A glutamate on a helix, its acidic side chain within reach of several antibody loops, marks this site on a bacterial DUF1737 domain-containing protein.

The target sequence is: MADAPLTYRLLTGPDDHAFCQRVSDAIAEGYVLYGSPSVTSNGGQVIAAQAVVLPGFNATVGSESAQ

The binder is an antibody Fv, which starts as: VH: QVQLVQSGAEVKKPGASVKVSCKASGYTFTDYLIHWVRQAPGQGLEWMGYISPDSGDTSYHQNFKDRVTMTRDTSISTAYMELSRLRSDDTAVYYCARTSYSDGRLIGMAIWGQGTTVTVSS VL: DIVMSQSPSSLSASVGDRVTITCKSSQSLYSSFNEKELLAWYQQKPGKSPKLLIYWASNRESGVPDRFSGSGSGTDFTLTISSLQPEDFATYYCQQLYRPSTFGQGTKLEIK

Structure prediction before any mutation:
């Protein structure tokens, strides 16, 4: 039958529209953001990262005040 | 074997509430979301929302958010859907279904409960 | 909500016929997160729960006969039964899996 879900996904890529679209599609599917985005440089390009998790997988401990 | 077994048929009057149960077996209950879908007589399938059994977090369709409450009891691997302020057009079969995955990615719902008929009549 | 329009609403066919059912969404179902079309097909027989047939538009679920196939991308999708059998009498639904999820209105297949 179907595999277990990937409850955590770390999305990475250039800081461009395609990266933003991948994050947006994860949210539309029901994932929630986990933590703040991060950026780094590989010497010529900005690389962004954003983690997402399935709802309720303990990524949100201590963030209930957010609404 | 993986299965979802629902509570029995209900007959209610307008204005009442109904609570349908969905007992899971054969897998780790807290690892998968449970969706609720209803089907009025002669009509198509209507998605109502889902619950995470791990945290109890929910996502409801806008049409139901003021009247539906989804809960669970992890000690008995059971999800619940309660619909309040019932009207005659809430007459339907109510299904629970488990989210399913391939390669860790969402595919749909391969595991369904048998359905619970709720009849609302004056 | 993403609207899912199925056609035809019903049809009658004979054993051995090739049957095609279409589903059209009001916006693209391609997910760049999953790199898949978030579209599933279900079969439902009277008095029974829906049964998953096809996921990601074209992948057959385990145990589903290979006479069932799915195709399409973006907004236009097709379920095909290549050689209709008596047990294929049922109603068929497409489903999009973005939140909030929605189903097509169904296609009732009657066997002559």
């Amino acid at each position: 039958m179907a595999d277990a879900p990937l409850t955590y996904r770390l999305l990475t890529g250039p800081d461009d529209h395609a990266f933003c679209q991948r994050v947006s599609d994860a949210i539309a599917e029901g994932y929630v953001l986990y933590g703040s985005p991060s950026v780094t440089s590989n010497g010529g390009q900005v690389i962004a990262a954003q983690a997402v998790v399935l709802p309720g997988f303990n990524a949100t401990v201590g963030s209930e005040s957010a609404q | 074997q993986v299965q979802l077994v629902q509570s029995g048929a209900e007959v209610k009057k307008p204005g009442a509430s109904v609570k349908v149960s969905c007992k899971a077996s054969g897998y780790t209950f807290t690892d998968y979301l449970i969706h609720w879908v209803r089907q009025a007589p002669g009509q198509g399938l209507e998605w109502m929302g889902y619950i995470s059994p791990d945290s109890g977090d929910t996502s409801y369709h806008q049409n139901f958010k003021d009247r539906v409450t989804m809960t669970r009891d992890t000690s008995i691997s059971t999800a619940y859907m309660e619909l309040s302020r019932l009207r005659s057009d809430d007459t339907a079969v109510y299904y629970c279904a488990r989210t399913s995955y391939s390669d860790g990615r969402l595919i749909g719902m391969a595991i369904w409960g048998q359905g619970t008929t709720v009849t609302v009549s004056s | 909500d993403i609207v899912m329009s199925q056609s035809p609403s019903s049809l009658s066919a004979s054993v051995g016929d090739r049957v095609t059912i279409t589903c059209k969404s009001s916006q693209s179902l391609y997910s760049s997160f999953n790199e898949k079309e978030l579209l599933a097909w279900y079969q439902q027989k009277p008095g029974k729960s829906p049964k998953l047939l096809i996921y990601w538009a074209s992948n057959r679920e385990s145990g589903v006969p290979d006479r069932f196939s799915g195709s399409g991308s973006g907004t236009d999708f097709t379920l095909t039964i290549s050689s209709l059998q008596p047990e294929d009498f049922a109603t068929y639904y497409c489903q999009q899996l973005y939140r909030p999820s929605t189903f097509g209105q169904g296609t009732k297949l009657e066997i002559k």

Every structure and outcome here is a computer prediction, and none is measured. The prefixes H: and L: mark the binder's heavy and light chains, each numbered sequentially, and residues without a prefix belong to the target.

That glutamate is Glu29. At the start it hydrogen-bonds with L:Asn34 and lies against L:Leu38, H:Leu106 and L:Phe33. The heavy chain also meets target loops around Pro5 and Pro55. Each design makes swaps in the parent, the best design so far, and only an improvement is carried forward.

Suppose H:S100E + H:D103G were present. Would this be a poorer binder? Yes, it is predicted to be poorer. In CDR-H3, the new glutamate reaches Ala2, while the glycine trades a faint touch on Leu6 for a backbone hydrogen bond to Asp3. But H:Tyr101 leaves Ala4 and L:Phe33 leaves Glu29, losses that may outweigh the gains.

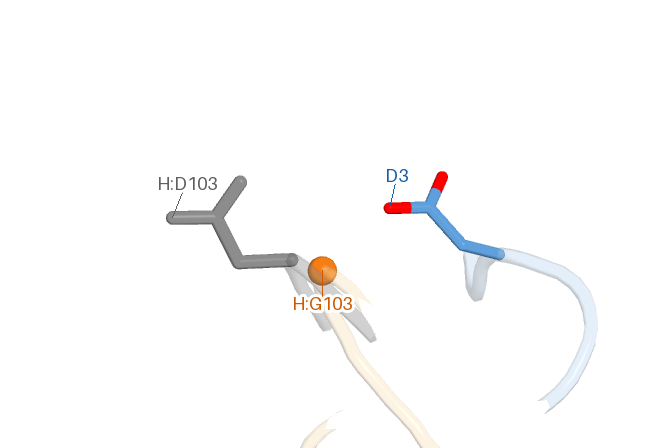
H:D103G is shown beside Asp3, with the old side chain in gray, the new in orange and the target in blue. Dashes in these pictures mark polar contacts in a single prediction; some don't hold up in repeat predictions, and the text doesn't count them.

Does H:D103N + L:S31Q compromise binding relative to the parent? Yes, the prediction is that it does. The backbone of H:Asn103 bonds to Asp3, and in CDR-L1 the longer L:Gln31 rests on Asp25 and hydrogen-bonds to Glu29. Despite further gains elsewhere, the backbone bond between H:Gly104 and Leu6 goes, as does the packing of L:Phe33 with Val52 and L:Leu38 with Glu29. The new bonds may come at the expense of fit.

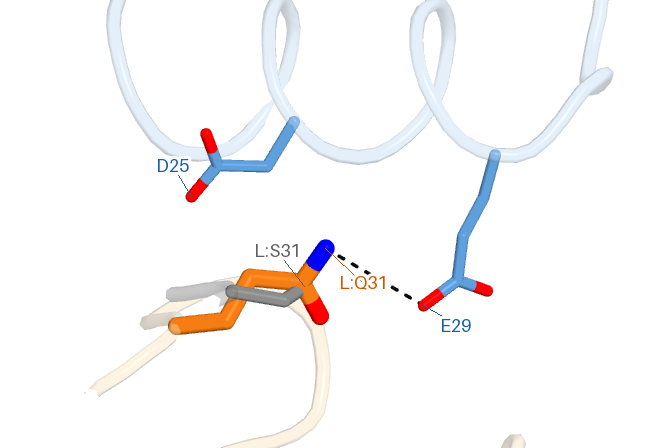
L:S31Q appears with Asp25 and Glu29.

Compare L:L97A + L:P100I with the parent: which binds more tightly? The parent is expected to. Neither CDR-L3 position holds a steady contact with the target, before or after. Yet H:Gly104, L:Phe33 and L:Leu38 suffer the same losses as in the previous design, so the leucine, the rigid proline or both may help shape the binding surface.

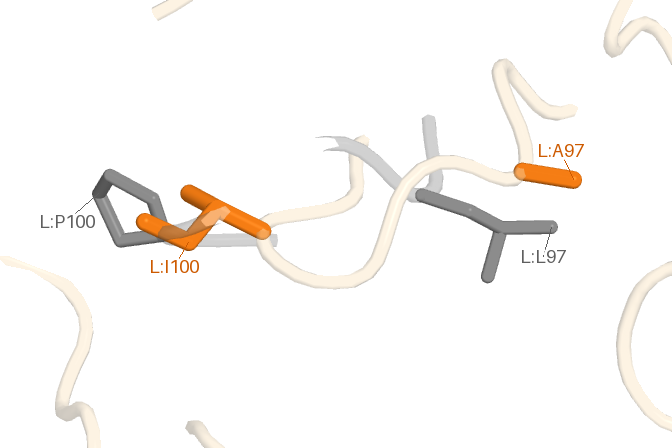
L:L97A + L:P100I is shown with no target residue near enough to draw.

Does the H:Y101F design bind more tightly than the parent? No, less tightly, as modelled. Without its hydroxyl, this CDR-H3 ring still covers Ala4 and Pro5. The residue even adds contact with Asp3, which also forms a salt bridge with H:Arg98. The contacts do not explain the decline.

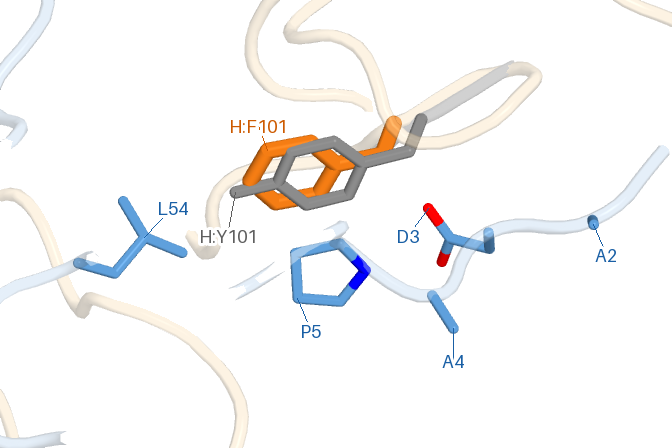
H:Y101F is drawn among Ala2, Asp3, Ala4, Pro5 and Leu54.

How does L:F33M bind compared with the parent? It is predicted to bind more weakly. The phenylalanine sits in a pocket lined by Arg9, Leu11, Asp25, Ala26, Glu29, Tyr31 and Val52. Methionine keeps the backbone bond to Arg9 but loses touch with Asp25, Glu29 and Val52. A slim, flexible chain probably fills this space less well than a broad ring.

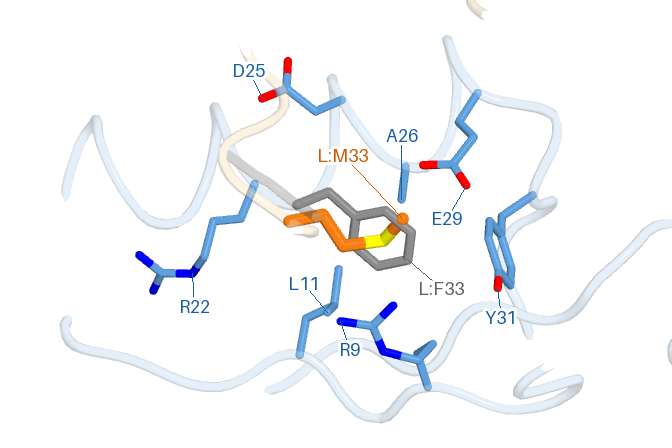
L:F33M is shown with Arg9, Leu11, Asp25, Ala26, Glu29 and Tyr31.

Can you tell me whether binding gets worse or better with H:D103G + L:N34S? Better, the prediction says, and this becomes the parent. The smaller L:Ser34 keeps the hydrogen bond to Glu29, while H:Gly103 only grazes Ala2. L:Arg99 gains a bond to the backbone of Ile27, though the backbone bonds from H:Gly104 to Leu6 and L:Phe33 to Arg9 drop out. Shedding an acid may suit this acid-rich site, but neither swap can take the credit alone.

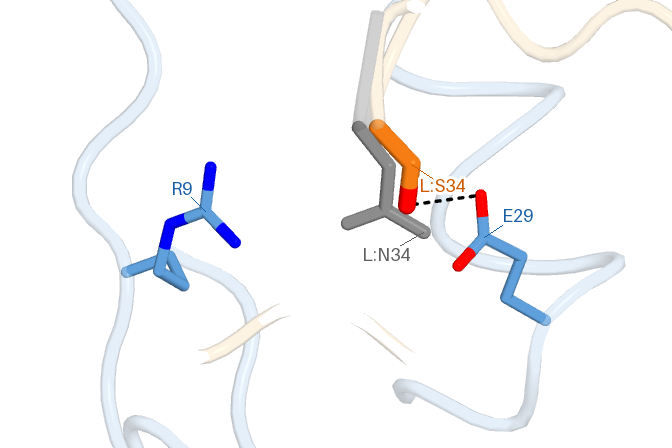
L:N34S appears beside Arg9 and Glu29.

Suppose the new parent carried H:S55I + L:S31H. Would it become a poorer binder? Yes, a far poorer one by prediction, with no reliable bound arrangement. In the parent, H:Ser55 skims Pro55 and Gly56, and L:Ser31 now hydrogen-bonds to Glu29. Extra bulk could crowd either spot, though that is only a guess.

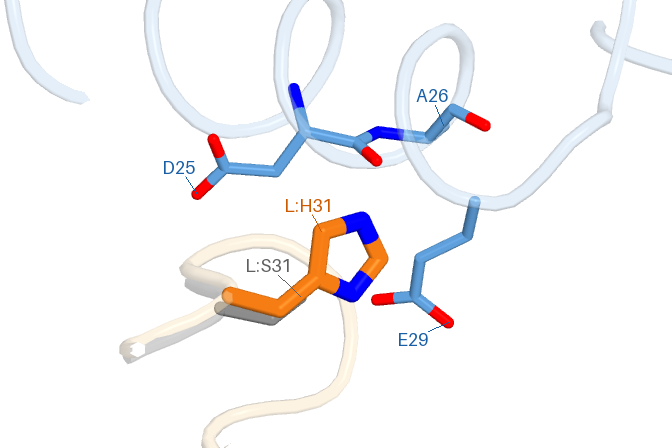
L:S31H is laid onto the parent's pose, near Asp25, Ala26 and Glu29.

Does H:P53A + L:S34N compromise binding? Yes, computed binding is weaker. The restored asparagine bonds to Arg9 as well as Glu29, and the backbone bonds to Leu6 and Arg9 return, while L:Arg99 lets go of Ile27. Neither proline nor alanine at H:53 makes steady contact. The cost could lie with the asparagine or with a looser CDR-H2, but added hydrogen bonds evidently guarantee nothing.

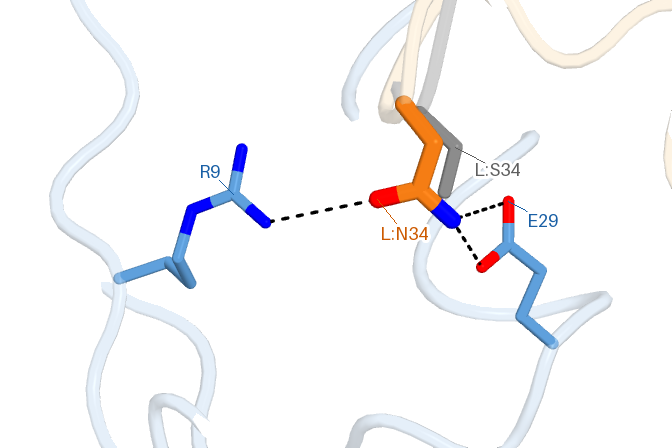
L:S34N is drawn with Arg9 and Glu29.

Set H:D54W + L:S34H beside the parent: which binds more tightly? The parent, by a wide predicted margin. H:Asp54 had been brushing Phe57, and L:Ser34 bonding to Glu29. With large rings at both positions, the antibody cannot be placed on the target with confidence, perhaps because one or both lack room.

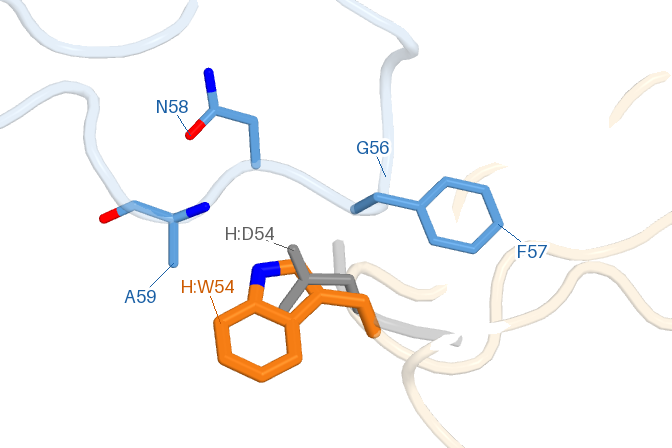
H:D54W is shown near Gly56, Phe57, Asn58 and Ala59.

Does L:F33L bind more tightly than the parent does? No, it is expected to bind far less tightly. Like methionine, leucine keeps Arg9, Leu11, Ala26 and Tyr31 but gives up Asp25, Glu29 and Val52. Being greasy seems insufficient in this pocket, which apparently needs the reach and flat face of the ring.

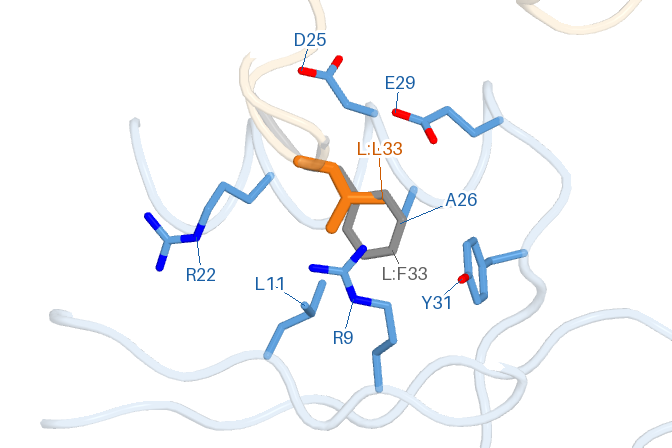
L:F33L sits among Arg9, Leu11, Asp25, Ala26, Glu29 and Tyr31.

How would you describe the binding of H:S52A against the parent's? It is modelled as tighter, and the swap is carried forward. This CDR-H2 serine had hydrogen-bonded to the backbone of Pro55, whereas alanine simply rests against the proline. A hydroxyl must shed water to make such a bond, so a small nonpolar group may be the better bargain here.

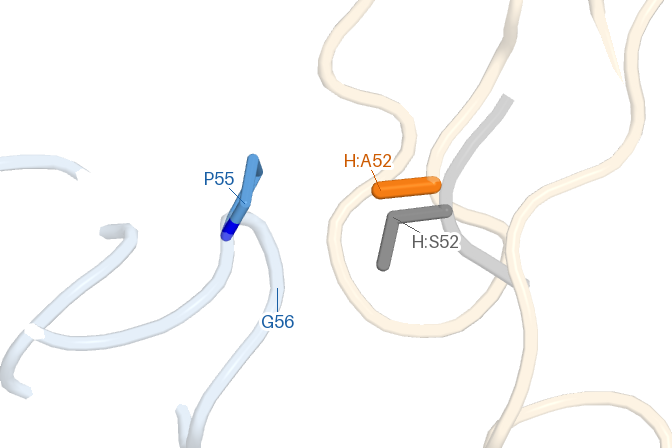
H:S52A appears with Pro55 and Gly56.

Would you say binding gets worse or better with H:A52S + L:E35Q? Worse, according to the prediction. The serine regains its bond to Pro55 and also packs there, while L:35 has no steady contact as glutamate or glutamine. This agrees with the preference for alanine just seen, although the light-chain swap may contribute.

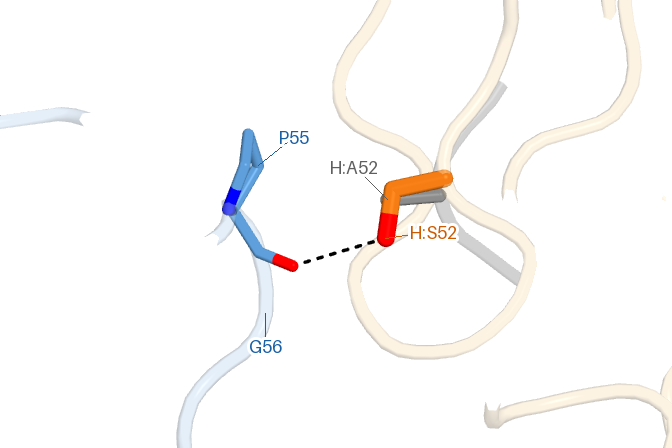
H:A52S appears with Pro55 and Gly56.

Suppose H:D57V were present. Would the binder be poorer? No, it is predicted to be about as good, and the parent stays. Aspartate just brushes Gly56, and valine just brushes Pro55. Neither really engages the loop, which may be why removing this CDR-H2 charge matters so little.

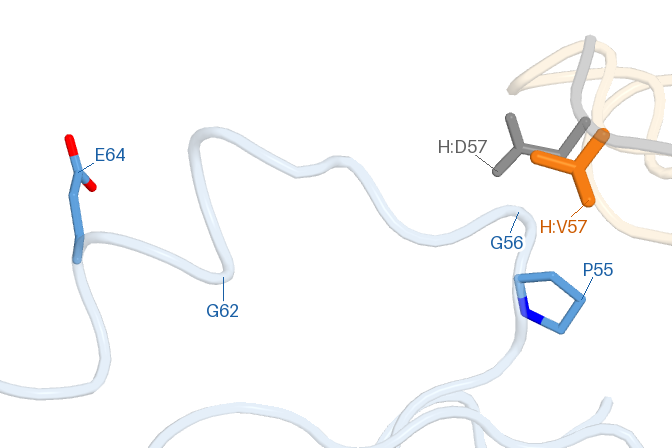
H:D57V is drawn with Pro55, Gly56, Gly62 and Glu64.

Does H:Y101I + L:S32W compromise binding relative to the parent? Yes, modelled binding suffers. Isoleucine keeps Pro5 but loses Ala4. Tryptophan spreads along the helix over Gln21, Arg22 and Asp25, keeping the backbone bond to Asp25 but forfeiting the one from serine's hydroxyl. L:Phe33 also slips off Glu29. The added surface apparently fails to repay these losses.

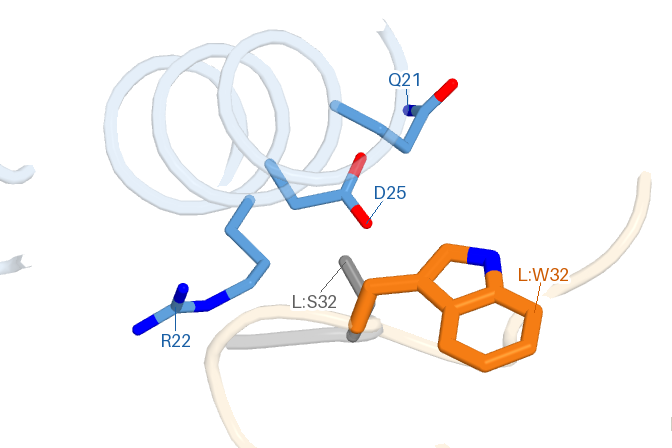
L:S32W is shown with Gln21, Arg22 and Asp25.

Compare H:Y50F + L:L38D with the parent: which holds the target more tightly? The parent is predicted to, by far. L:Asp38 puts a negative charge right beside Glu29, where leucine offered a neutral surface, and L:Phe33 loses its contact with that glutamate. Repulsion is a likely cause, though the swap at H:50 also removes light touches on Gly30 and Pro55.

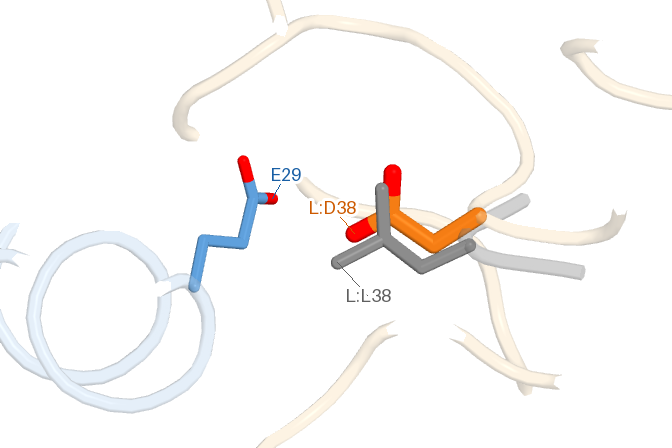
L:L38D is drawn next to Glu29.

Does H:Y101M + L:F33K bind more tightly than the parent? No, far less tightly in the computation, which finds no trustworthy placement. The ring over Ala4 and Pro5 is gone, and so is the ring in the pocket. Burying a charged lysine near Leu11 and Val52 would plausibly be costly, but the two swaps cannot be separated.

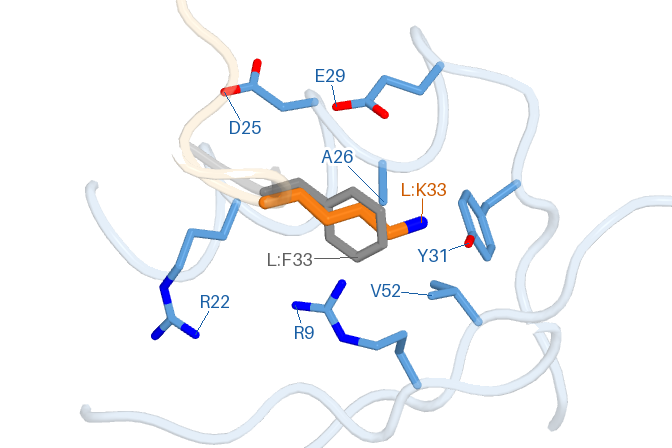
L:F33K is laid onto the parent's pose, amid Arg9, Asp25, Ala26, Glu29, Tyr31 and Val52.

How does H:D57H + H:L106K bind compared with the parent? It is expected to bind more tightly, and both swaps are kept. Histidine lies against Pro55 and Gly56, a loop the aspartate hardly reached. In CDR-H3, lysine turns leucine's glancing contact with Glu29 into firm packing and a hydrogen bond to its backbone, and its positive charge should suit the acid. Meanwhile H:Leu33 meets Phe57, H:Ala52 meets Gly56, and H:Asp54 bonds to the backbone of Asn58. Either swap or both may be responsible.

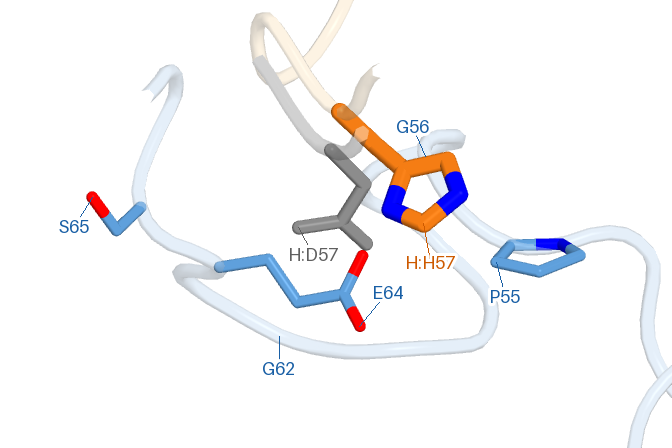
H:D57H is shown with Pro55, Gly56, Gly62, Glu64 and Ser65.

Can you tell me whether binding gets worse or better with H:G104N + L:S31I? Much worse, by prediction, and no dependable complex emerges. In this parent, H:Gly104 pairs backbone to backbone with Leu6, and L:Ser31 bonds to Glu29. Isoleucine has no hydroxyl to offer, and asparagine may obstruct the close approach that glycine allows.

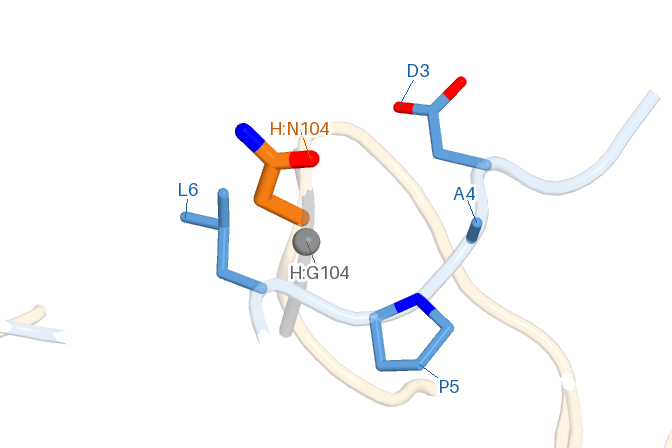
H:G104N is laid onto the parent's pose, beside Asp3, Ala4, Pro5 and Leu6.

The best design overall carries H:S52A + H:D57H + H:D103G + H:L106K + L:N34S. It is predicted to bind far better than the start, with a confidently modelled interface.

Its sequence is: VH: QVQLVQSGAEVKKPGASVKVSCKASGYTFTDYLIHWVRQAPGQGLEWMGYIAPDSGHTSYHQNFKDRVTMTRDTSISTAYMELSRLRSDDTAVYYCARTSYSGGRKIGMAIWGQGTTVTVSS VL: DIVMSQSPSSLSASVGDRVTITCKSSQSLYSSFSEKELLAWYQQKPGKSPKLLIYWASNRESGVPDRFSGSGSGTDFTLTISSLQPEDFATYYCQQLYRPSTFGQGTKLEIK

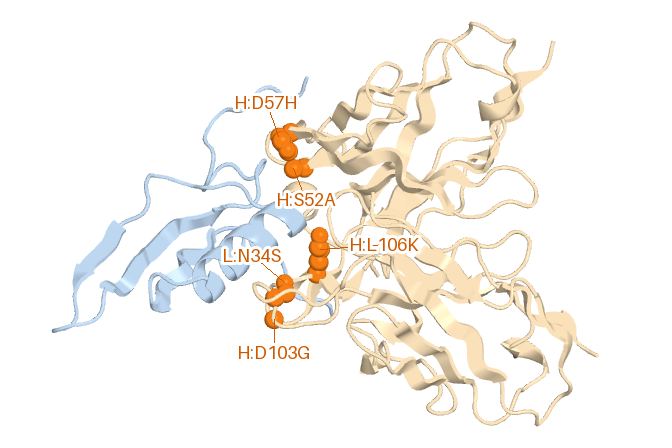
The whole final complex shows the target in pale blue and the binder in pale orange, with side chains changed from the start as orange spheres.

So what does this target want from a binder? The predictions favor phenylalanine at L:33, filling the pocket between the helix and the strand residues Arg9, Leu11 and Val52. Around it they favor small hydrogen-bond donors, with L:Ser32 facing Asp25 and L:Ser31 and L:Ser34 facing Glu29. That glutamate is further flanked by neutral L:Leu38 and positive H:Lys106. These preferences around the pocket come from paired swaps, so they are less certain than the ring's.

Along the target's N-terminal loop, the predictions favor tyrosine at H:101 over Ala4 and Pro5, accompanied by glycines at H:103 and H:104 whose backbones bond to Asp3 and Leu6. At Pro55 and Gly56 they favor a small nonpolar alanine at H:52 and, possibly, histidine at H:57.

They disfavor replacing L:Phe33 or H:Tyr101, even conservatively. More tentatively, they warn against an acid beside Glu29, bulky residues in place of the CDR-L1 serines, and the assumption that a loop residue is free to change because it does not touch the target.